# Mutating a minibinder against the ParE toxin

The target is the ParE toxin of the parDE type II toxin-antitoxin system from Bacteroidales.

Target sequence: MQQYKYLYTKRAAAKIRSFYKNVAKKYRHTYSYEDMERNVRDAFFAIYAIERSLPRRKPTLSRWAGYHMANTDKWYYAYVIEGDTIKVVDACHAQNMR

Starting binder: EYEKLLAKALQLNFPFILQILDKEDENGEPYKEIEIAFIDNGKVIASVRFRVYNDSLGEEDLEKLRIALRKLEEAEAAEEAAAQ

In silico complex, binder last:
């Protein structure tokens, strides 16, 4: 079984952080700062939950041509494998996938 | 409790390397070893490694996480000050 390190690039991390920051702004009566923080953490850790069957699928987004793609219920991740490290180069929330 | 500290650290504007390993201690009890290294300008500016048993963390490892969070908050504040 391959055990990977996960490098989240600044771009990929920013996509995840910005999404939930915007949700917190839009729904500030029912969505706390702690909810935002928890959702961001969960999005970063979610790829670990699929590690044992980490899919090496071709991306459905043209801008991700040349990368591998994996997804959870909520997030799609574009990545490359560099030795023992999965470099997550981009992320997109599932509701924004076409 | 550690989940909140970790979530706060992951909110700060740094790329990072995450590793989670399933291990067993010397008594055969399973745990997760979590290692996170936060990066700024190609250099690790804070890192932590700790064991999680049944979704909990000992006080020594909680303190390591608090120290790492403080380092990250200081690094972010220093970058904001330099930018102004």
């Amino acid at each position: 079984m391959q055990q990977y390190k996960y490098l989240y690039t600044k771009r990929a991390a920013a996509k995840i952080r910005s999404f939930y920051k915007n949700v917190a702004k839009k729904y500030r009566h029912t969505y706390s700062y702690e909810d935002m923080e928890r959702n961001v953490r969960d999005a970063f850790f979610a790829i670990y939950a699929i590690e044992r069957s980490l899919p090496r699928r071709k991306p459905t987004l043209s801008r991700w041509a040349g990368y591998h793609m994996a997804n959870t219920d909520k997030w799609y991740y574009a990545y490359v494998i560099e030795g023992d490290t999965i470099k997550v180069v981009d992320a997109c929330h599932a509701q924004n996938m076409r | 409790e550690y989940e909140k500290l970790l979530a706060k650290a992951l909110q700060l504007n740094f790329p990072f390397i995450l590793q989670i390993l399933d291990k067993e201690d010397e008594n055969g009890e399973p745990y997760k070893e979590i290692e996170i290294a936060f990066i700024d300008n190609g250099k690790v500016i804070a890192s932590v490694r700790f064991r999680v048993y049944n979704d909990s963390l000992g006080e020594e490892d909680l303190e390591k996480l608090r120290i790492a969070l403080r380092k990250l908050e200081e690094a972010e504040a220093a970058e904001e000050a330099a930018a102004q």

Every structure here is computed, and every call on binding comes from a prediction of the interface, not a measurement.

## The binder's first helix, loop and first strand

The first mutant changes the binder's L to T at position 12, a loop residue that makes a backbone hydrogen bond to target R17. If it goes ahead, the prediction is that it only matches the template (the best design so far), which stays. T12 keeps the bond, and binder A7 loses its packing on target R41. A backbone bond needs no particular side chain, which probably explains the tolerance.

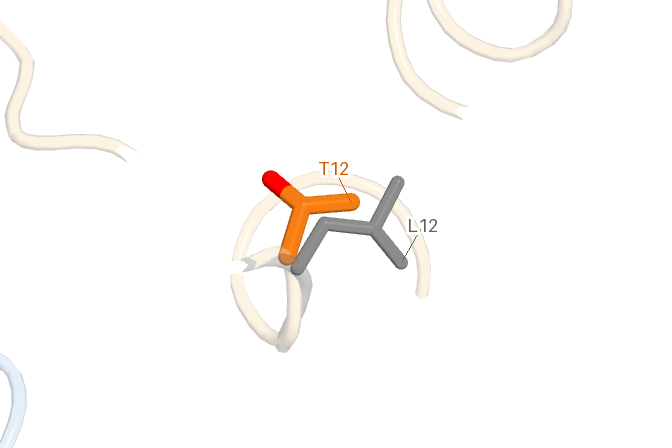
L to T at position 12, with the old side chain gray and the new one orange; target residues, blue in these close-ups, are too distant to appear here. Throughout, dashed lines are the polar contacts of just the one model drawn; only those that persist from model to model count as bonds in the text.

Next come K to D at position 4, L to Q at position 10 and K to L at position 32. The lysines only graze the target, while L10 lies against target R41, F44 and F45 and bonds to R17 through the backbone. The computed outcome is strongly negative for binding. No reliable complex emerges. Putting a polar amide against two aromatic rings is my main suspect, though this mutant can't separate the three mutations.

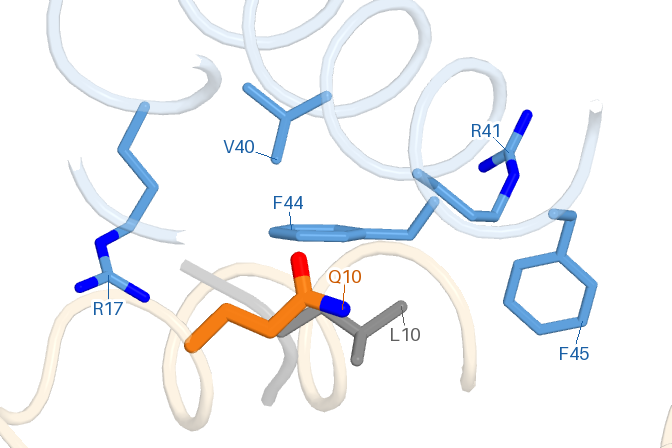
L to Q at position 10, with target R17, V40, R41, F44 and F45.

Now take A to N at position 7, where the helix rests on target E37 and R41. The predicted verdict is an equivalent binder, so the template stays. N7 keeps both contacts and adds a hydrogen bond to R41, but binder E3 trades its backbone bond to R41 for packing, and L10 loses target F45. The gains and losses may simply cancel.

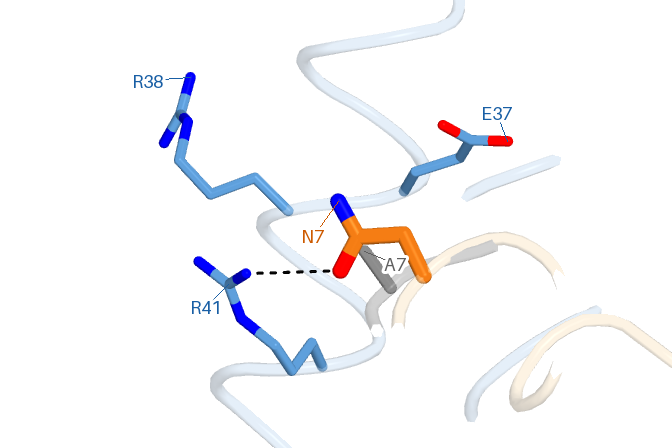
A to N at position 7, with target E37, R38 and R41.

L to E at position 18 alters a strand residue that pairs backbone to backbone with target Y6 and leans on F45. Here's the deal: it is predicted to bind worse. E18 keeps those contacts and adds packing on Y6, while the hydrogen bond to target Y48 passes from binder D22 to a backbone bond with I20. The likely cost is partly burying a charge among aromatic rings.

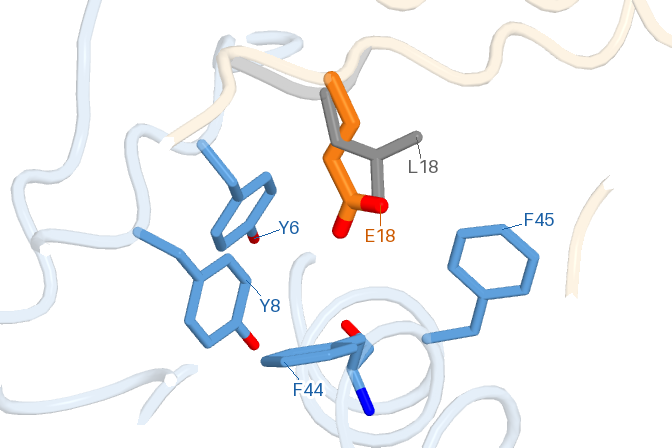
L to E at position 18, with target Y6, Y8, F44 and F45.

The next mutant combines E to R at position 3, L to I at position 6 and F to L at position 14. E3 and F14 make backbone bonds to target R41 and R17 respectively, and L6 touches target F45. If these go ahead, the template is expected to remain the better binder. Those contacts survive, and both R3 and I6 add packing on R41, so the contacts don't explain the drop. Repulsion between the two arginines is one possibility.

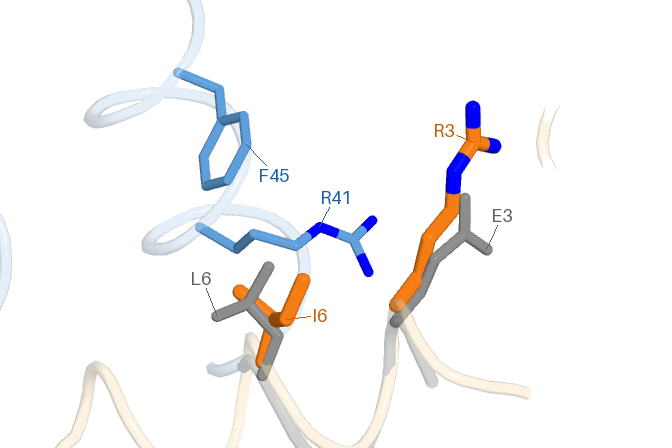
L to I at position 6 and E to R at position 3, with target R41 and F45.

Try instead E to V at position 3, F to G at position 14 and I to V at position 17. Besides the two backbone bonds just mentioned, this involves I17, which lies on target K5 and L7. Computed against the template, binding falls sharply. V3 swaps its bond to R41 for packing and binder A7 loses R41, while G14 and V17 keep the old contacts. Glycine may loosen the loop, but the blame can't be assigned.

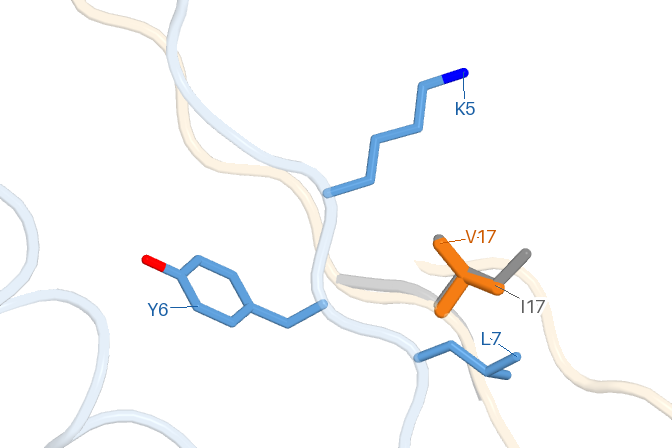
I to V at position 17, with target K5, Y6 and L7.

## Along the strand pairing

Here we have L to S at position 12, I to E at position 17 and R to T at position 49. L12 bonds to target R17, I17 covers target K5 and L7, and R49 has no consistent contact. The verdict from the model is an equivalent binder, and the template is unchanged. S12 holds the backbone bond, E17 touches only L7, and binder K4 gains a salt bridge to target E34. Neither 12 nor 17 seems to need a hydrophobic side chain.

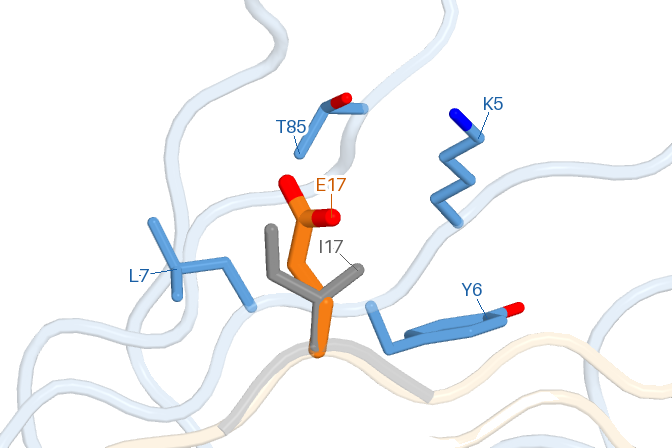
I to E at position 17, with target K5, Y6, L7 and T85.

Another triple has A to I at position 7, F to S at position 14 and D to N at position 22. A7 sits on target E37 and R41, F14 has its backbone bond to R17, and D22 hydrogen-bonds to target Y48 and forms a salt bridge with R52. The upshot is much weaker predicted binding. The model finds no dependable binding arrangement. Crowding by the branched isoleucine, loss of the loop's aromatic ring and loss of a charge could each contribute.

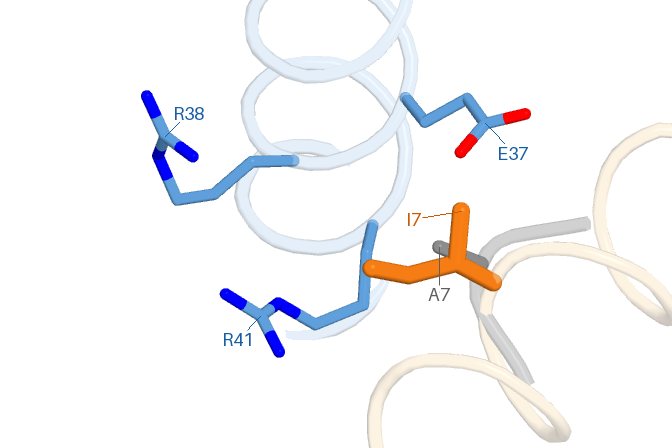
A to I at position 7, with target E37, R38 and R41.

F to L at position 16 is tested alone. F16 pairs with the backbone of target Y8 and sets its ring against Y8 and F44. If this goes ahead, the template should stay the stronger binder, according to the prediction. L16 has the same partners, so the difference presumably lies in fit: leucine is smaller and offers no flat aromatic face.

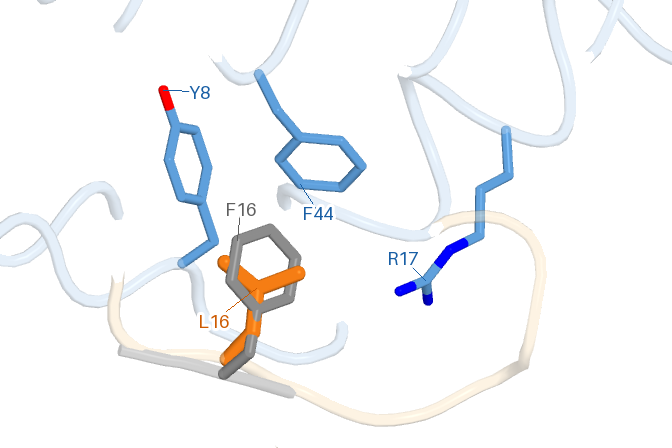
F to L at position 16, with target Y8, R17 and F44.

Then come L to A at position 12, F to W at position 16 and D to N at position 22, affecting the residues that meet target R17, the Y8 and F44 rings, and Y48 and R52 respectively. The computed effect on binding is heavily negative. No trustworthy complex is available to inspect. Position 12 has already tolerated small residues, so suspicion falls on an oversized tryptophan or the neutralized aspartate.

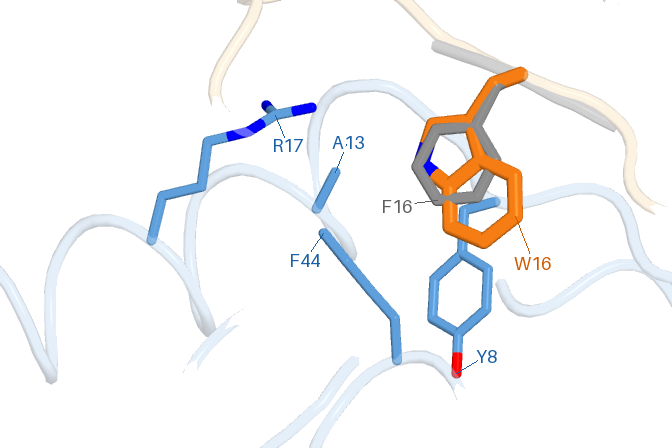
F to W at position 16, with target Y8, A13, R17 and F44.

## Around the loop and the aromatic patch

N to P at position 13 changes a loop residue that only brushes target K10 and R17. The predicted verdict is an improved binder, and it becomes the template. P13 hardly contacts R17, so the contacts don't account for the gain. Proline restricts the backbone and may hold the loop in shape for the bonds that binder residues 10, 12 and 14 make to R17.

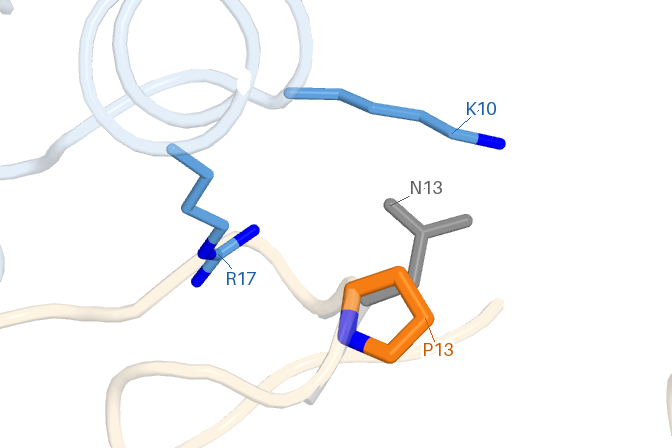
N to P at position 13, with target K10 and R17.

On that background, I to L at position 17 revisits the residue lying over target K5 and L7. The deal here is about the same predicted binding, so the template stays. L17 touches the same pair. Given that glutamate was also tolerated in a triple mutant, this side of the strand looks undemanding.

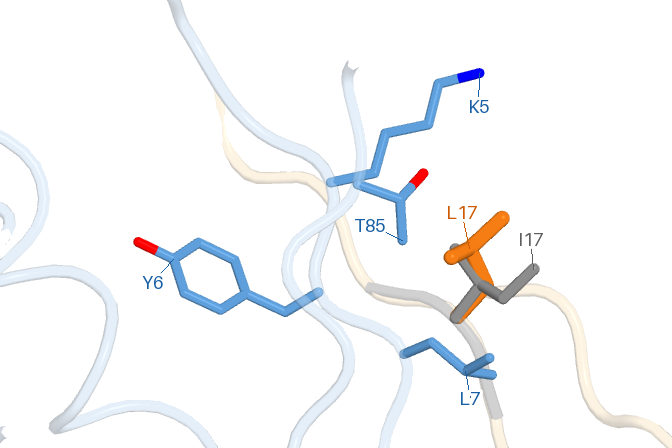
I to L at position 17, with target K5, Y6, L7 and T85.

L to Q at position 10 now appears alone, replacing the side chain that meets target R41, F44 and F45. If it goes ahead, the template is predicted to be by far the better binder. Q10 retains the backbone bond to target R17 but packs only on F44. This patch apparently needs a hydrophobic partner, and the mutation could be enough to explain the earlier triple that contained it.

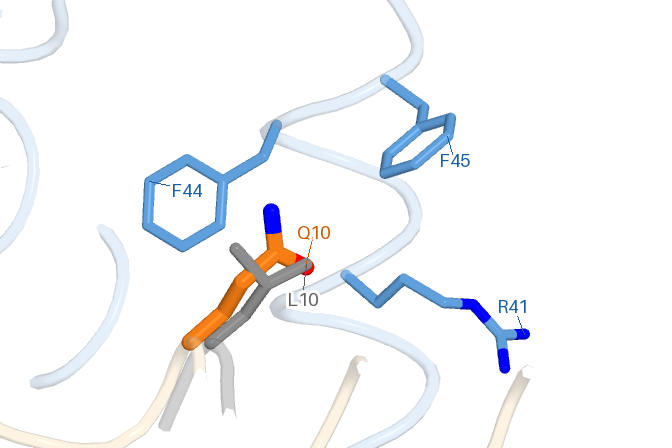
L to Q at position 10, with target R41, F44 and F45.

Next are L to M at position 6, L to M at position 12 and P to R at position 15. In this template L6 touches target R41 and F45, L12 bonds to R17, and P15 rests on target T9 and K10. Computed binding drops a long way. Both methionines keep the old contacts, but R15 loses T9, and binder K8 loses its salt bridge to target E37. Arginine may relax the loop and sit uneasily by K10, although its effect isn't isolated.

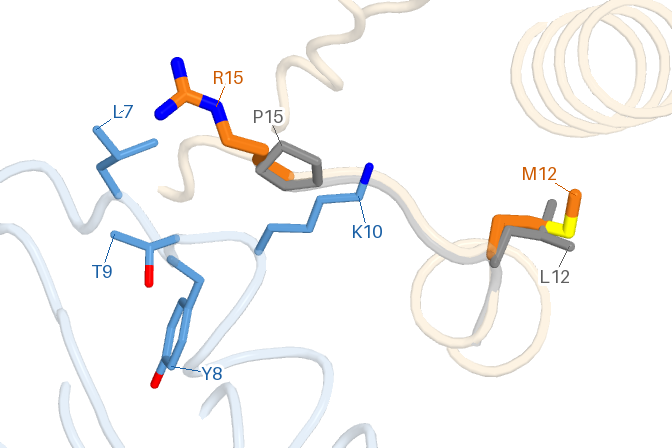
P to R at position 15 and L to M at position 12, with target L7, Y8, T9 and K10.

D to E at position 22 lengthens a side chain that, in this template, only hydrogen-bonds to target Y48. The modelled verdict is an equivalent binder, and the template keeps D22. E22 preserves that bond and reaches target R52 for a salt bridge. An ion pair at the edge of an interface competes with water, which may be why it adds so little.

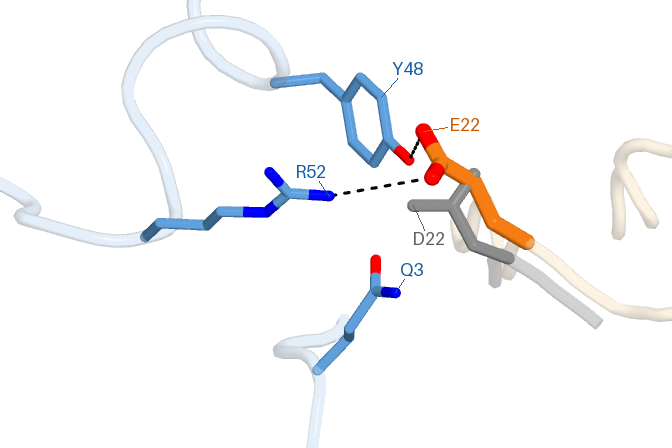
D to E at position 22, with target Q3, Y48 and R52.

L to A at position 10 trims the side chain lying against target R41, F44 and F45. So here's the deal: it is expected to bind far worse. The model can't place the binder with confidence. Together with the glutamine result, this suggests that the site needs both bulk and hydrophobic character.

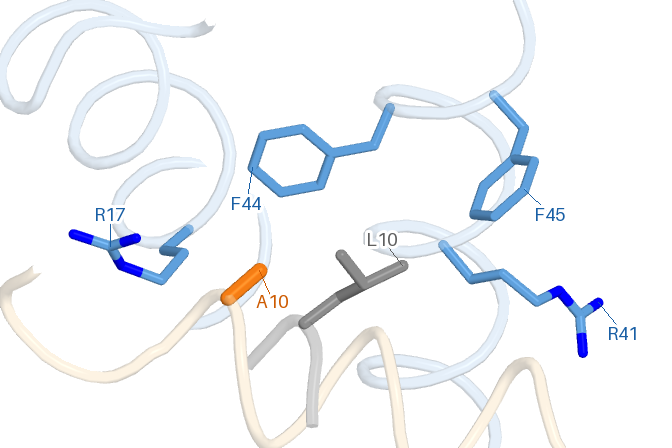
L to A at position 10, with target R17, R41, F44 and F45.

## The helix face and the start of the strand

This mutant carries A to N at position 7, Q to M at position 11 and S to K at position 56. A7 touches target E37 and R41, Q11 touches target E37 and V40, and S56 has no regular partner. If these go ahead, the prediction is that the template is outperformed, so all three carry forward.

M11 spreads across target R17, K21, M36, E37 and V40, N7 adds a hydrogen bond to R41, and K56 stays off the interface. Binder E3 exchanges its backbone bond to R41 for a salt bridge, and binder K32 and I36 gain packing on target Y48 and F45 respectively. Meanwhile L6 loses F45 and K8 loses its bridge to E37. The mutation at 7 was neutral alone on the earlier template, so flexible, nonpolar methionine is the likeliest contributor, but no mutant isolates it.

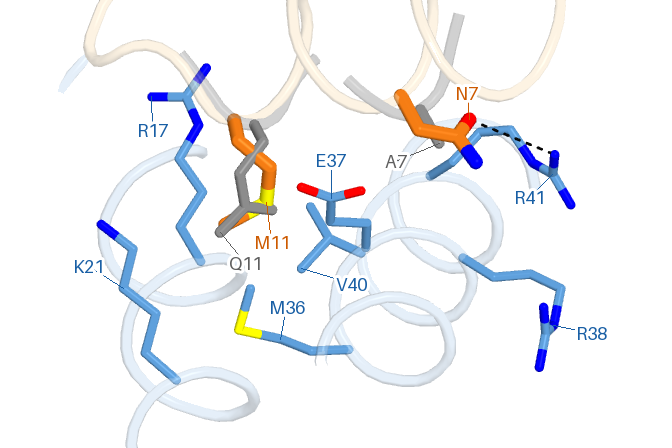
Q to M at position 11 and A to N at position 7, with target R17, K21, M36, E37, R38, V40 and R41.

Now consider P to N at position 15, F to L at position 16 and I to V at position 34. P15 rests on target T9 and K10, F16 on target Y8 and F44, and I34 on target F45. Against the new template, the computed outcome is negative for binding. N15 loses T9, L16 keeps the strand pairing but stops packing on Y8, and V34 still reaches F45. Binder M11 also loses target R17. Leucine at 16 was unfavorable alone, so it probably accounts for part of this.

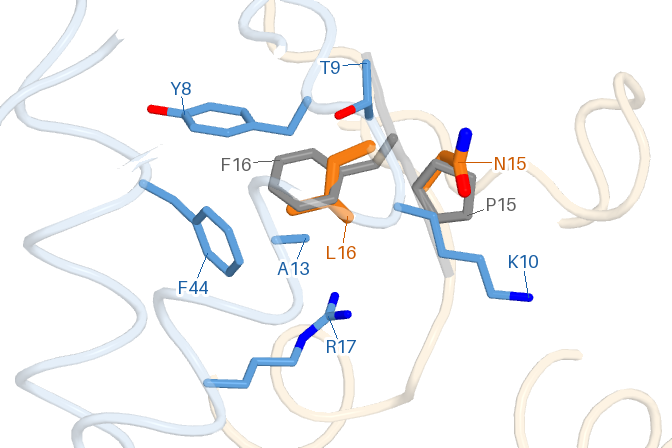
F to L at position 16 and P to N at position 15, with target Y8, T9, K10, A13, R17 and F44.

P to L at position 15 changes only the proline resting on target T9 and K10. The predicted verdict is a badly impaired binder. L15 moves onto target L7. Binder N7 loses its hydrogen bond to target R41, M11 loses R17 and K32 loses its packing on Y48, although L6 and I20 gain F45. Such scattered changes suggest that proline sets the register between helix and strand, consistent with every mutant that replaced it faring worse.

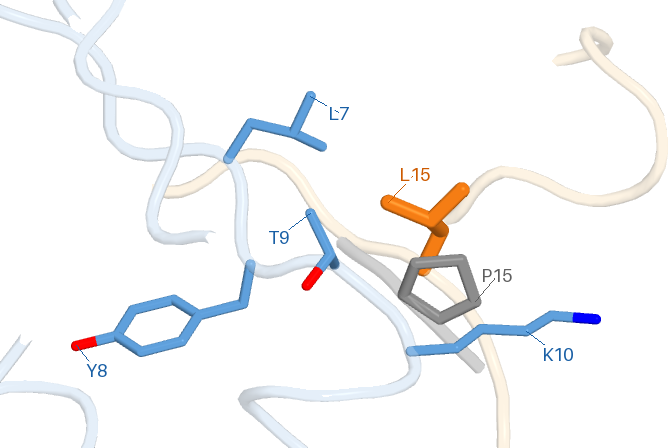
P to L at position 15, with target L7, Y8, T9 and K10.

## What ParE wants from a binder

The best design carries A to N at position 7, Q to M at position 11, N to P at position 13 and S to K at position 56. Its complex is modelled confidently, and it is predicted to bind far better than the starting binder.

Final binder: EYEKLLNKALMLPFPFILQILDKEDENGEPYKEIEIAFIDNGKVIASVRFRVYNDKLGEEDLEKLRIALRKLEEAEAAEEAAAQ

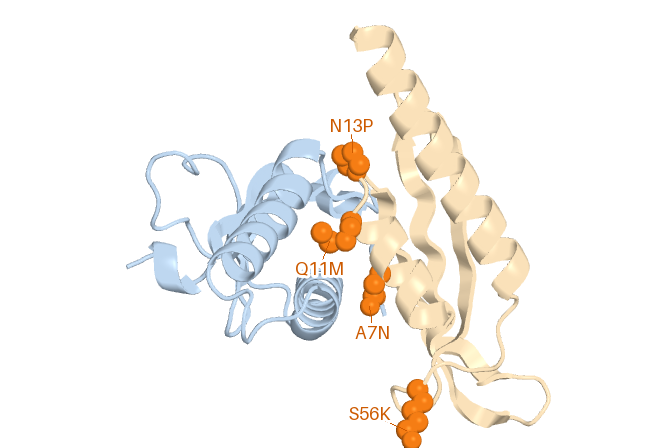
The final complex, with the target pale blue, the binder pale orange and the side chains that differ from the start as orange spheres.

The predictions favor a strand that pairs with target Y6 and Y8 through binder positions 18 and 16, with hydrophobic side chains covering target Y8, F44 and F45. That means a full-sized leucine at 10, phenylalanine at 16 and an uncharged, nonpolar residue such as leucine at 18. They also favor prolines at 13 and 15, in the loop whose backbone meets target R17.

On the helix, the favored combination is methionine at 11, reaching toward target M36 and V40, with N7 and E3 facing target R41, though their separate shares are uncertain. Positions 12 and 17 look more forgiving, and either acid suits 22.

Avoid shrinking position 10 or 16, making 10 polar, charging 18 or replacing P15. Be wary of changing F14 too, although it was only mutated in combinations. An extra hydrogen bond or salt bridge alone brings no predicted gain here, so protect the hydrophobic fit and loop shape first.